# A nanobody against a bacterial nucleotidyltransferase family protein

A phenylalanine on a helix of the target, a bacterial nucleotidyltransferase family protein, lay where the first two binding loops of the starting nanobody met. Around it were further aromatic side chains and a scattering of charged and polar groups. Every structure and binding outcome described here came from computation rather than experiment.

Target sequence: MKTNHIKVKLPKQKIADFCRRHHIRKLAVFGSALREDFRPDSDLDVLVEFEPGRTPGLAFFGMEQELSELLGRKVDLNTPQFLSSYFRDQVLAEAEVQYAEP

Starting nanobody: QVQLVESGGGSVQAGGSLRLSCAASGSILGEGGSGWYRQAPGKQRELVAAILGDGSLVYADFVKGRFTISRDNAKNTVYLQMNSLKPEDTAVYYCKALLRELGPNPIAGTYWGQGTQVTVSS

Predicted starting complex, target first:
Amino acid sequence: MKTNHIKVKLPKQKIADFCRRHHIRKLAVFGSALREDFRPDSDLDVLVEFEPGRTPGLAFFGMEQELSELLGRKVDLNTPQFLSSYFRDQVLAEAEVQYAEP
Amino acid sequence: QVQLVESGGGSVQAGGSLRLSCAASGSILGEGGSGWYRQAPGKQRELVAAILGDGSLVYADFVKGRFTISRDNAKNTVYLQMNSLKPEDTAVYYCKALLRELGPNPIAGTYWGQGTQVTVSS
Repeated sequence: MKTNHIKVKLPKQKIADFCRRHHIRKLAVFGSALREDFRPDSDLDVLVEFEPGRTPGLAFFGMEQELSELLGRKVDLNTPQFLSSYFRDQVLAEAEVQYAEP
Repeated sequence: QVQLVESGGGSVQAGGSLRLSCAASGSILGEGGSGWYRQAPGKQRELVAAILGDGSLVYADFVKGRFTISRDNAKNTVYLQMNSLKPEDTAVYYCKALLRELGPNPIAGTYWGQGTQVTVSS
């Protein structure tokens, strides 16, 4: 079991609404938010998985700003498809889920 | 420590070319995606081009074939070749990469360079 825990409190309902609007089935936090040296002004690394067949194309790269405004801090948005297979598995295993479809 | 260092910016006249470089240290490019973004004064930072972790390439619509992103794994560097530059391309260009810090407790994360200025005169 991983001992890493997210070092910031996030608005779960606002995140859920965002995910439903954008056809995201899972949203997780990784990166510096899992480290003891996470700062109040640190960027937030976020990983999203889209519902099958709902990948947004280039609009994905623009969602970063929308989520940043919603969360009140800079977000670096990623998807598993941006990652090599092995790296993807490692990142998914360490990420902390914030939203998942029932 | 992970660092991304951009270079190759400068001033050129419209129609000219520049080649931007982003060298990584403290980690190896290629496992996560990497790419180039730009920000003009008073505007939001926007994607220019990216190489995804699976090797596929993404270009913003405004590039229209004028720019080419590439990566040289032996030099741990990602490049942006910019041709047919227009005054509208004037911006600070940033390198971004998703990397895993080398060391005993590696956690993946997003890193940004400090940016390099590109100025295109009419």

Residues are numbered sequentially along each chain, without an antibody numbering scheme. At the outset, the binder's CDR1 and CDR2 loops hydrogen-bonded to the backbone of target F82. CDR3 covered target F30, L83 and F87 and formed salt bridges nearby, while the framework leaned on target F61.

## 1. S34V and L98V

Checked in silico, S34V with L98V looked like an upgrade. In CDR1, S34 had made no lasting contact, whereas valine grazed target F82. In CDR3, V98 kept leucine's contacts with target F30, L83 and F87 and added F82.

Binder K96 gained hydrogen bonds to target N78 and the L77 backbone, binder G53 switched its backbone partner from target F82 to Q81, and binder E31 lost its backbone-to-backbone bond with target S84 and its contact with F87. Compact valines may have let the loops settle closer, though neither mutation could be credited alone. Both were carried forward.

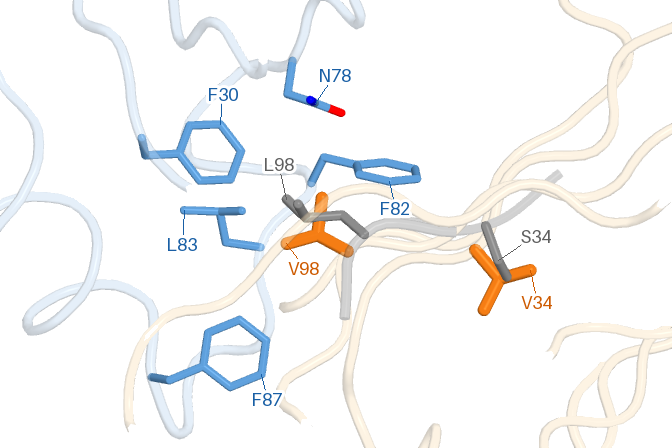
S34V and L98V near target F30, F82, L83 and F87, with old side chains in gray, new ones in orange and target residues in blue. Each close-up shows one of several predicted models, with close polar atoms joined by dashes; the text goes by what most predictions agree on, which may be fewer bonds.

## 2. L52A

For the L52A mutant, predicted binding deteriorated. This CDR2 leucine had only brushed target Q81 and F82, and alanine sat against F82 alone. The contacts did not clearly explain the decline, though leucine's bulk may have supported the loop. L52 stayed.

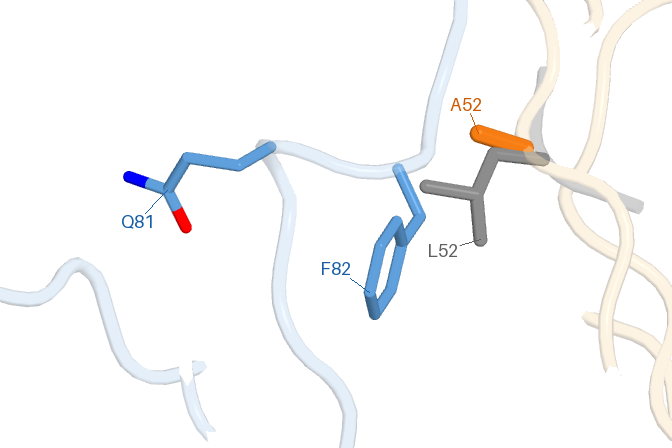
L52A beside target Q81 and F82.

## 3. E31D

E31D was predicted to stabilize the complex. The CDR1 glutamate had merely skimmed target S84 and S85, but aspartate hydrogen-bonded to both serines and to the S85 backbone. Being one carbon shorter, it probably held the same charge at a better distance from these donors. E31D joined the best design so far.

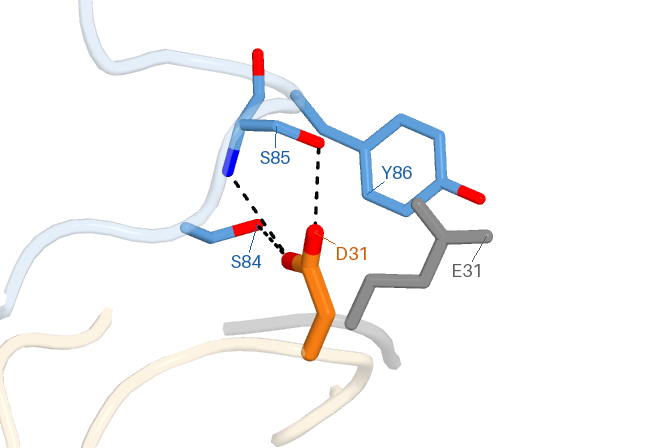
E31D beside target S84, S85 and Y86.

## 4. V98M

The computed verdict on V98M was much weaker binding. Methionine in CDR3 still met target F30, F82 and L83, but exchanged F87 for N78. Binder K96 lost its hydrogen bond to that asparagine, while binder D31 gained contact with target S85. The long, unbranched side chain may have intruded on the polar site next door, which neither leucine nor valine had been seen to do. V98 was retained.

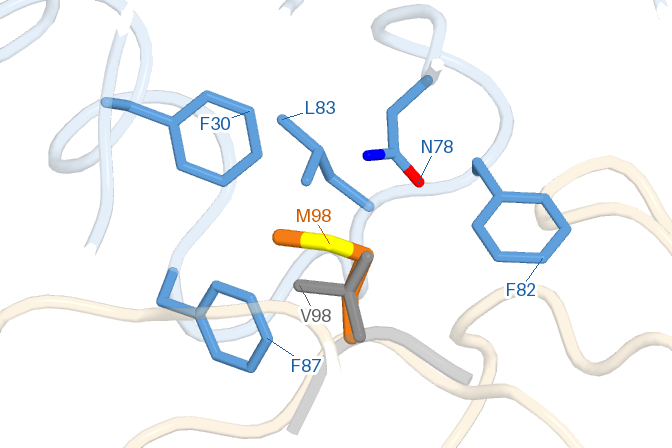
V98M among target F30, N78, F82, L83 and F87.

## 5. K96L

In silico, K96L looked like a severe downgrade. The CDR3 lysine had formed a salt bridge with target E64 and hydrogen bonds to N78 and the L77 backbone. With leucine, the nanobody could not be placed reliably on the target, so its new contacts were unknown. Leucine has neither charge nor a side-chain donor, suggesting that the lost polar network had been an anchor. K96 stayed.

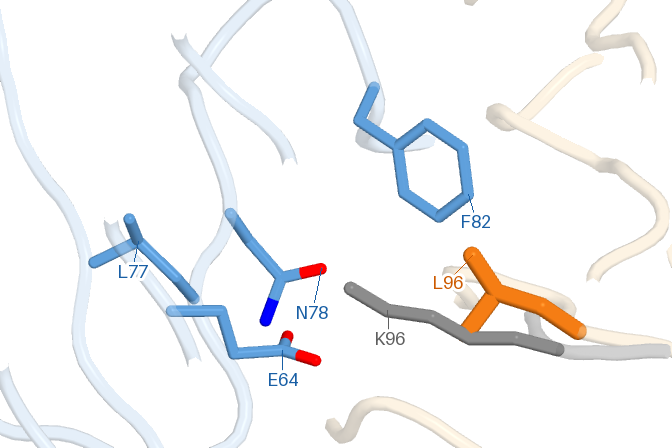
K96L laid onto the earlier design's pose, near target E64, L77, N78 and F82.

## 6. G53Q

With G53Q, modelled binding improved. The CDR2 glycine had offered only a backbone hydrogen bond to target Q81. Glutamine preserved it, lay along target Q81, L83 and S84, and hydrogen-bonded to R88. It apparently filled vacant space while presenting an amide that suited the arginine. This mutant became the best design so far.

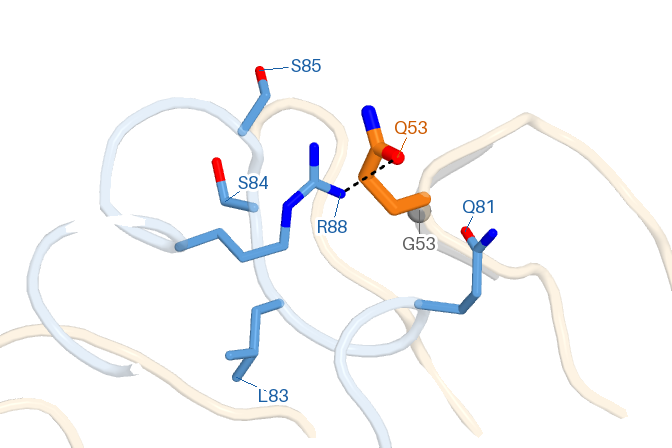
G53Q near target Q81, L83, S84 and R88.

## 7. G109S

G109S left the computed stability of the complex about the same. Glycine in CDR3 had grazed target F30 and D45, and serine added equally faint contacts with target G31 and S32. Binder L52 and Q53 slipped from target F82 and Q81, respectively. The hydroxyl seemed to fit without finding a partner, and it was not adopted.

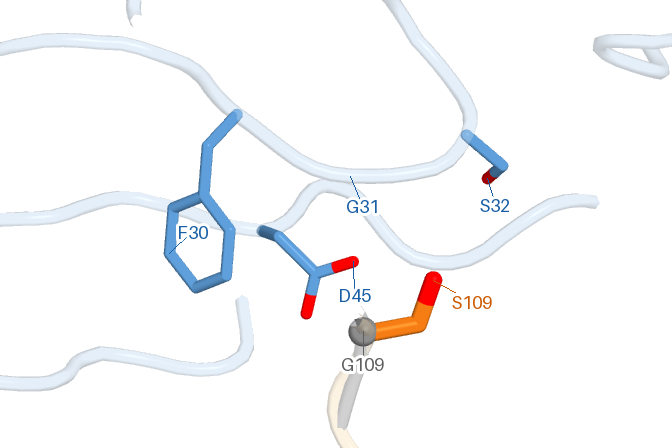
G109S near target F30, G31, S32 and D45.

## 8. L102R

The predicted verdict on L102R was steady binding. Neither side chain at this CDR3 position engaged the target consistently, which probably left the new charge with little to do. Binder Q53 again lost its snug fit against target Q81, at no evident cost. L102 stayed.

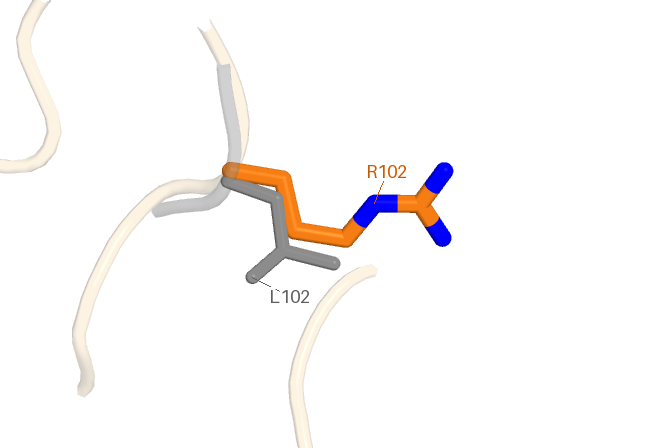
L102R, with no target residue close enough to be drawn.

## 9. L102R and G109S

Checked together in silico, L102R and G109S looked like a wash. R102 remained away from the target, and S109 repeated its light contacts. Binder E101 regained a salt bridge with target R35, while binder Q53 loosened against target Q81. The pair offered no more than either mutation alone and was set aside.

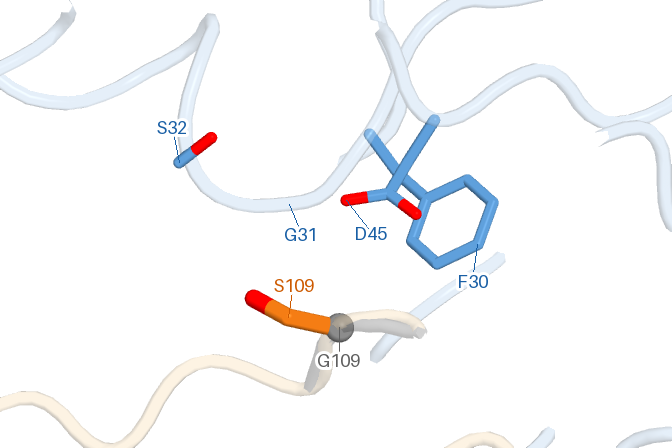
G109S in the double mutant, near target F30, G31, S32 and D45.

## 10. V34A and A108L

For the mutant combining V34A and A108L, predicted binding deteriorated sharply. Alanine at 34 grazed target F82 as valine had. In CDR3, A108 had rested on target F87, and leucine extended to F30 and V91 as well. Binder L52 and Q53, however, drew back from target F82 and Q81.

More hydrophobic contact had not yielded a better design. Leucine may have been too bulky, or the loss of valine may have left CDR1 unsupported. Neither mutation was kept.

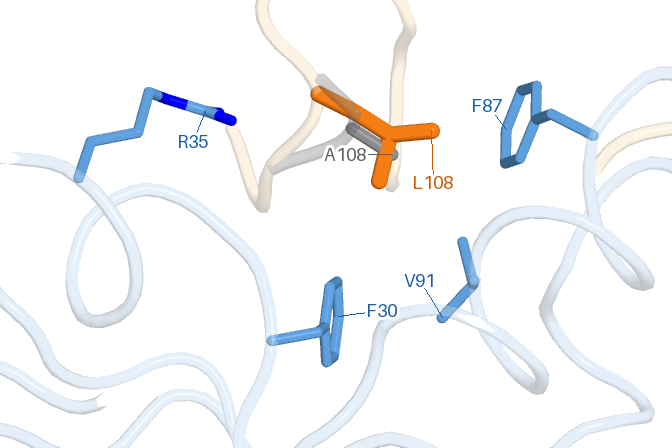
A108L near target F30, R35, F87 and V91.

## 11. P106G

P106G was predicted to leave the complex essentially as stable as before. The CDR3 proline had brushed target R35, and glycine made no persistent contact. Binder D54 gained a hydrogen bond to target Q81, and binder V98 reached target N78. These gains may have offset a floppier loop, or all the changes may have been minor. P106 stayed.

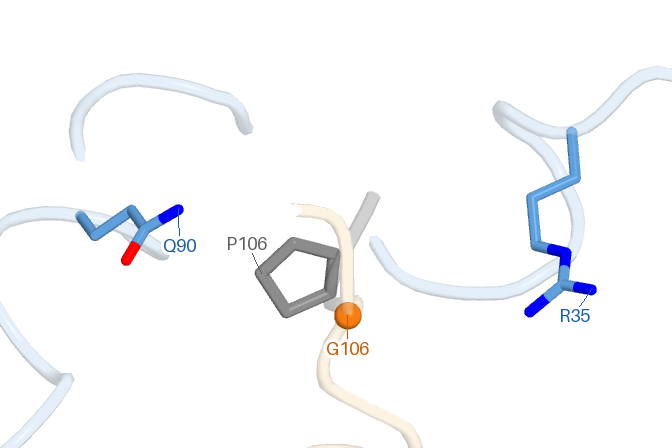
P106G near target R35 and Q90.

## 12. L29A and G33A

The computed verdict on L29A with G33A, both in CDR1, was weaker binding. Position 29 remained peripheral, skimming target S84 and now F87. A33 kept glycine's backbone bond to target F82 and added side-chain contact there. Yet binder K96 lost its bonds to target L77 and N78, and binder Q53 eased away from target Q81. The added methyl may have shifted the pose, although removing leucine could also have done so. Both mutations were dropped.

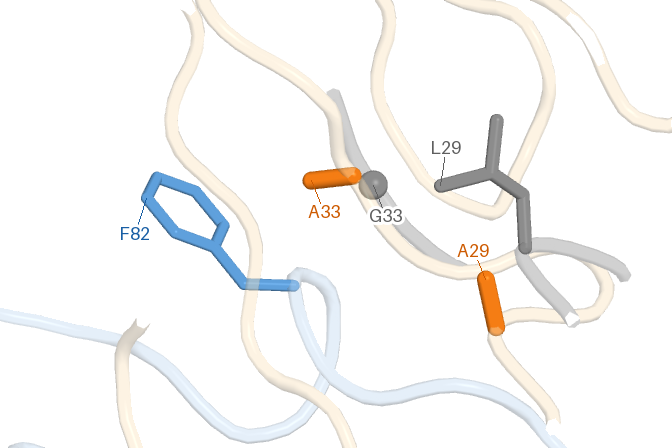
L29A and G33A, with target F82.

## 13. G35D and R100K

In silico, G35D with R100K looked like a downgrade. In CDR3, lysine preserved arginine's contact with target F87 and hydrogen bond to Q90. In CDR1, aspartate pressed against target F82, which glycine had only grazed.

Binder W112 gained contact with target K74, but binder K96 lost its bond to target N78, and binder L52 and Q53 loosened. A carboxylate against an aromatic ring was a plausible cause, though it was never tested alone. Neither mutation was carried forward.

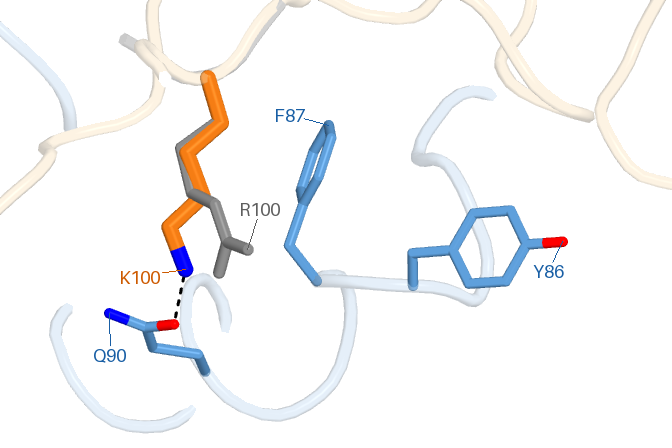
R100K near target Y86, F87 and Q90.

## 14. G103A

For the G103A mutant, modelled binding persisted nearly unchanged. Neither residue held any contact with the target, so this part of CDR3 probably had room for a methyl group. Binder Q53 once more eased off target Q81, a shift common to neutral and weaker mutants alike. G103 stayed.

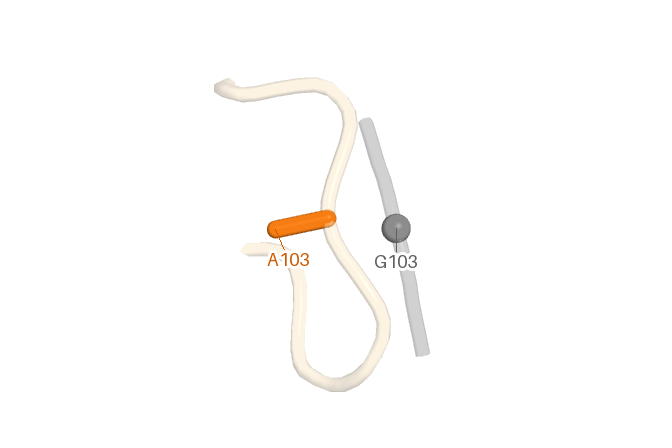
G103A, with no target residue near enough to be drawn.

## 15. A97W and N105G

A97W with N105G, both in CDR3, was predicted to destabilize the complex greatly. A97 had grazed target F82 and N105 had rested against target R35, but neither replacement made a lasting contact. Binder K96 lost its salt bridge with target E64, and binder V98 left target F87. New contacts with target L34, D76 and Y86 did not compensate. A large indole between K96 and V98 may have distorted the loop, though the glycine could have contributed. Both were discarded.

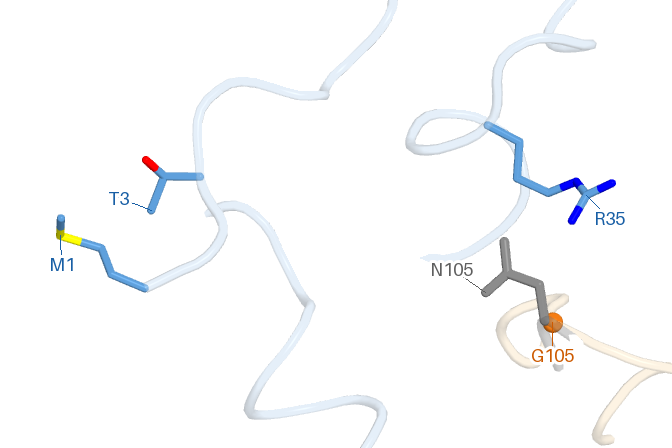
N105G with target M1, T3 and R35.

## 16. R100F and T110G

The predicted verdict on R100F with T110G, again in CDR3, was much weaker binding. Phenylalanine lay against target F87 and Q90 but could not reproduce arginine's hydrogen bond to Q90. G110 kept the backbone bond to target D45, while losing threonine's side-chain bonds to D45 and N78 and its contact with D76. Either loss of polar partners could have mattered, and neither mutation was kept.

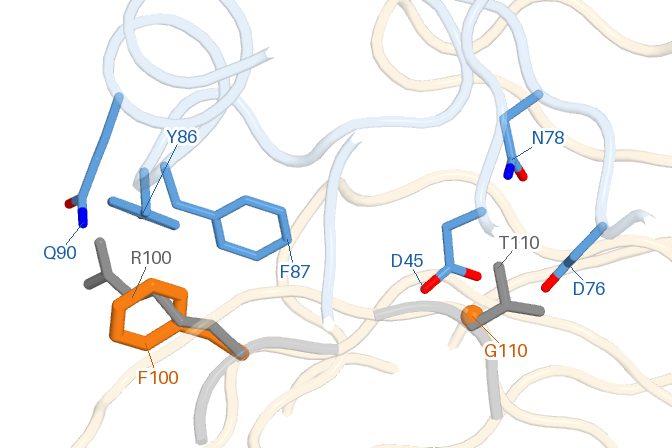
R100F and T110G near target D45, D76, N78, F87 and Q90.

## The final design

The best design overall was mutant 6, carrying E31D, S34V, G53Q and L98V. It was predicted to bind far better than the starting nanobody, with a confidently modelled interface.

Final nanobody: QVQLVESGGGSVQAGGSLRLSCAASGSILGDGGVGWYRQAPGKQRELVAAILQDGSLVYADFVKGRFTISRDNAKNTVYLQMNSLKPEDTAVYYCKAVLRELGPNPIAGTYWGQGTQVTVSS

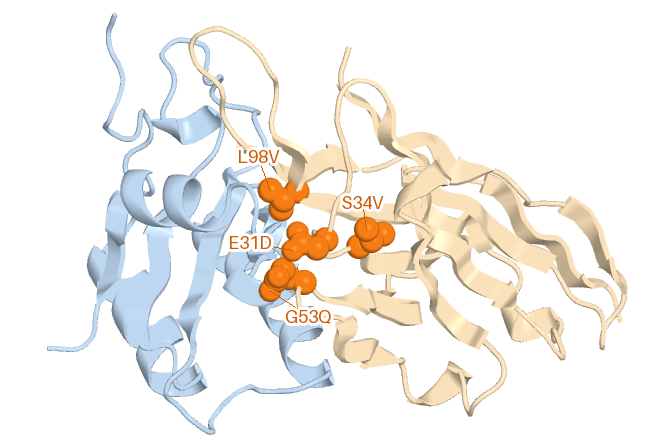
The final complex, with the target in pale blue, the binder in pale orange and side chains that differ from the start as orange spheres.

## What this target wants from a binder

The predictions favored a compact hydrophobic residue at binder position 98, against target F30, L83 and F87, and a lysine at 96 to engage target E64, L77 and N78. Around this core, they favored a short acid at 31 for target S84 and S85, glutamine at 53 to reach target R88, and leucine over alanine at 52 beside target F82.

Evidence from paired mutations was less direct, but supported valine at 34, small residues at 33, 35, 97 and 108, and hydrogen-bonding side chains at 100 and 110. The substitutions tried at 102, 103, 106 and 109 made little predicted difference. The changes to avoid were those that stripped polar anchors or crowded the aromatic patch, especially when they disturbed binder K96.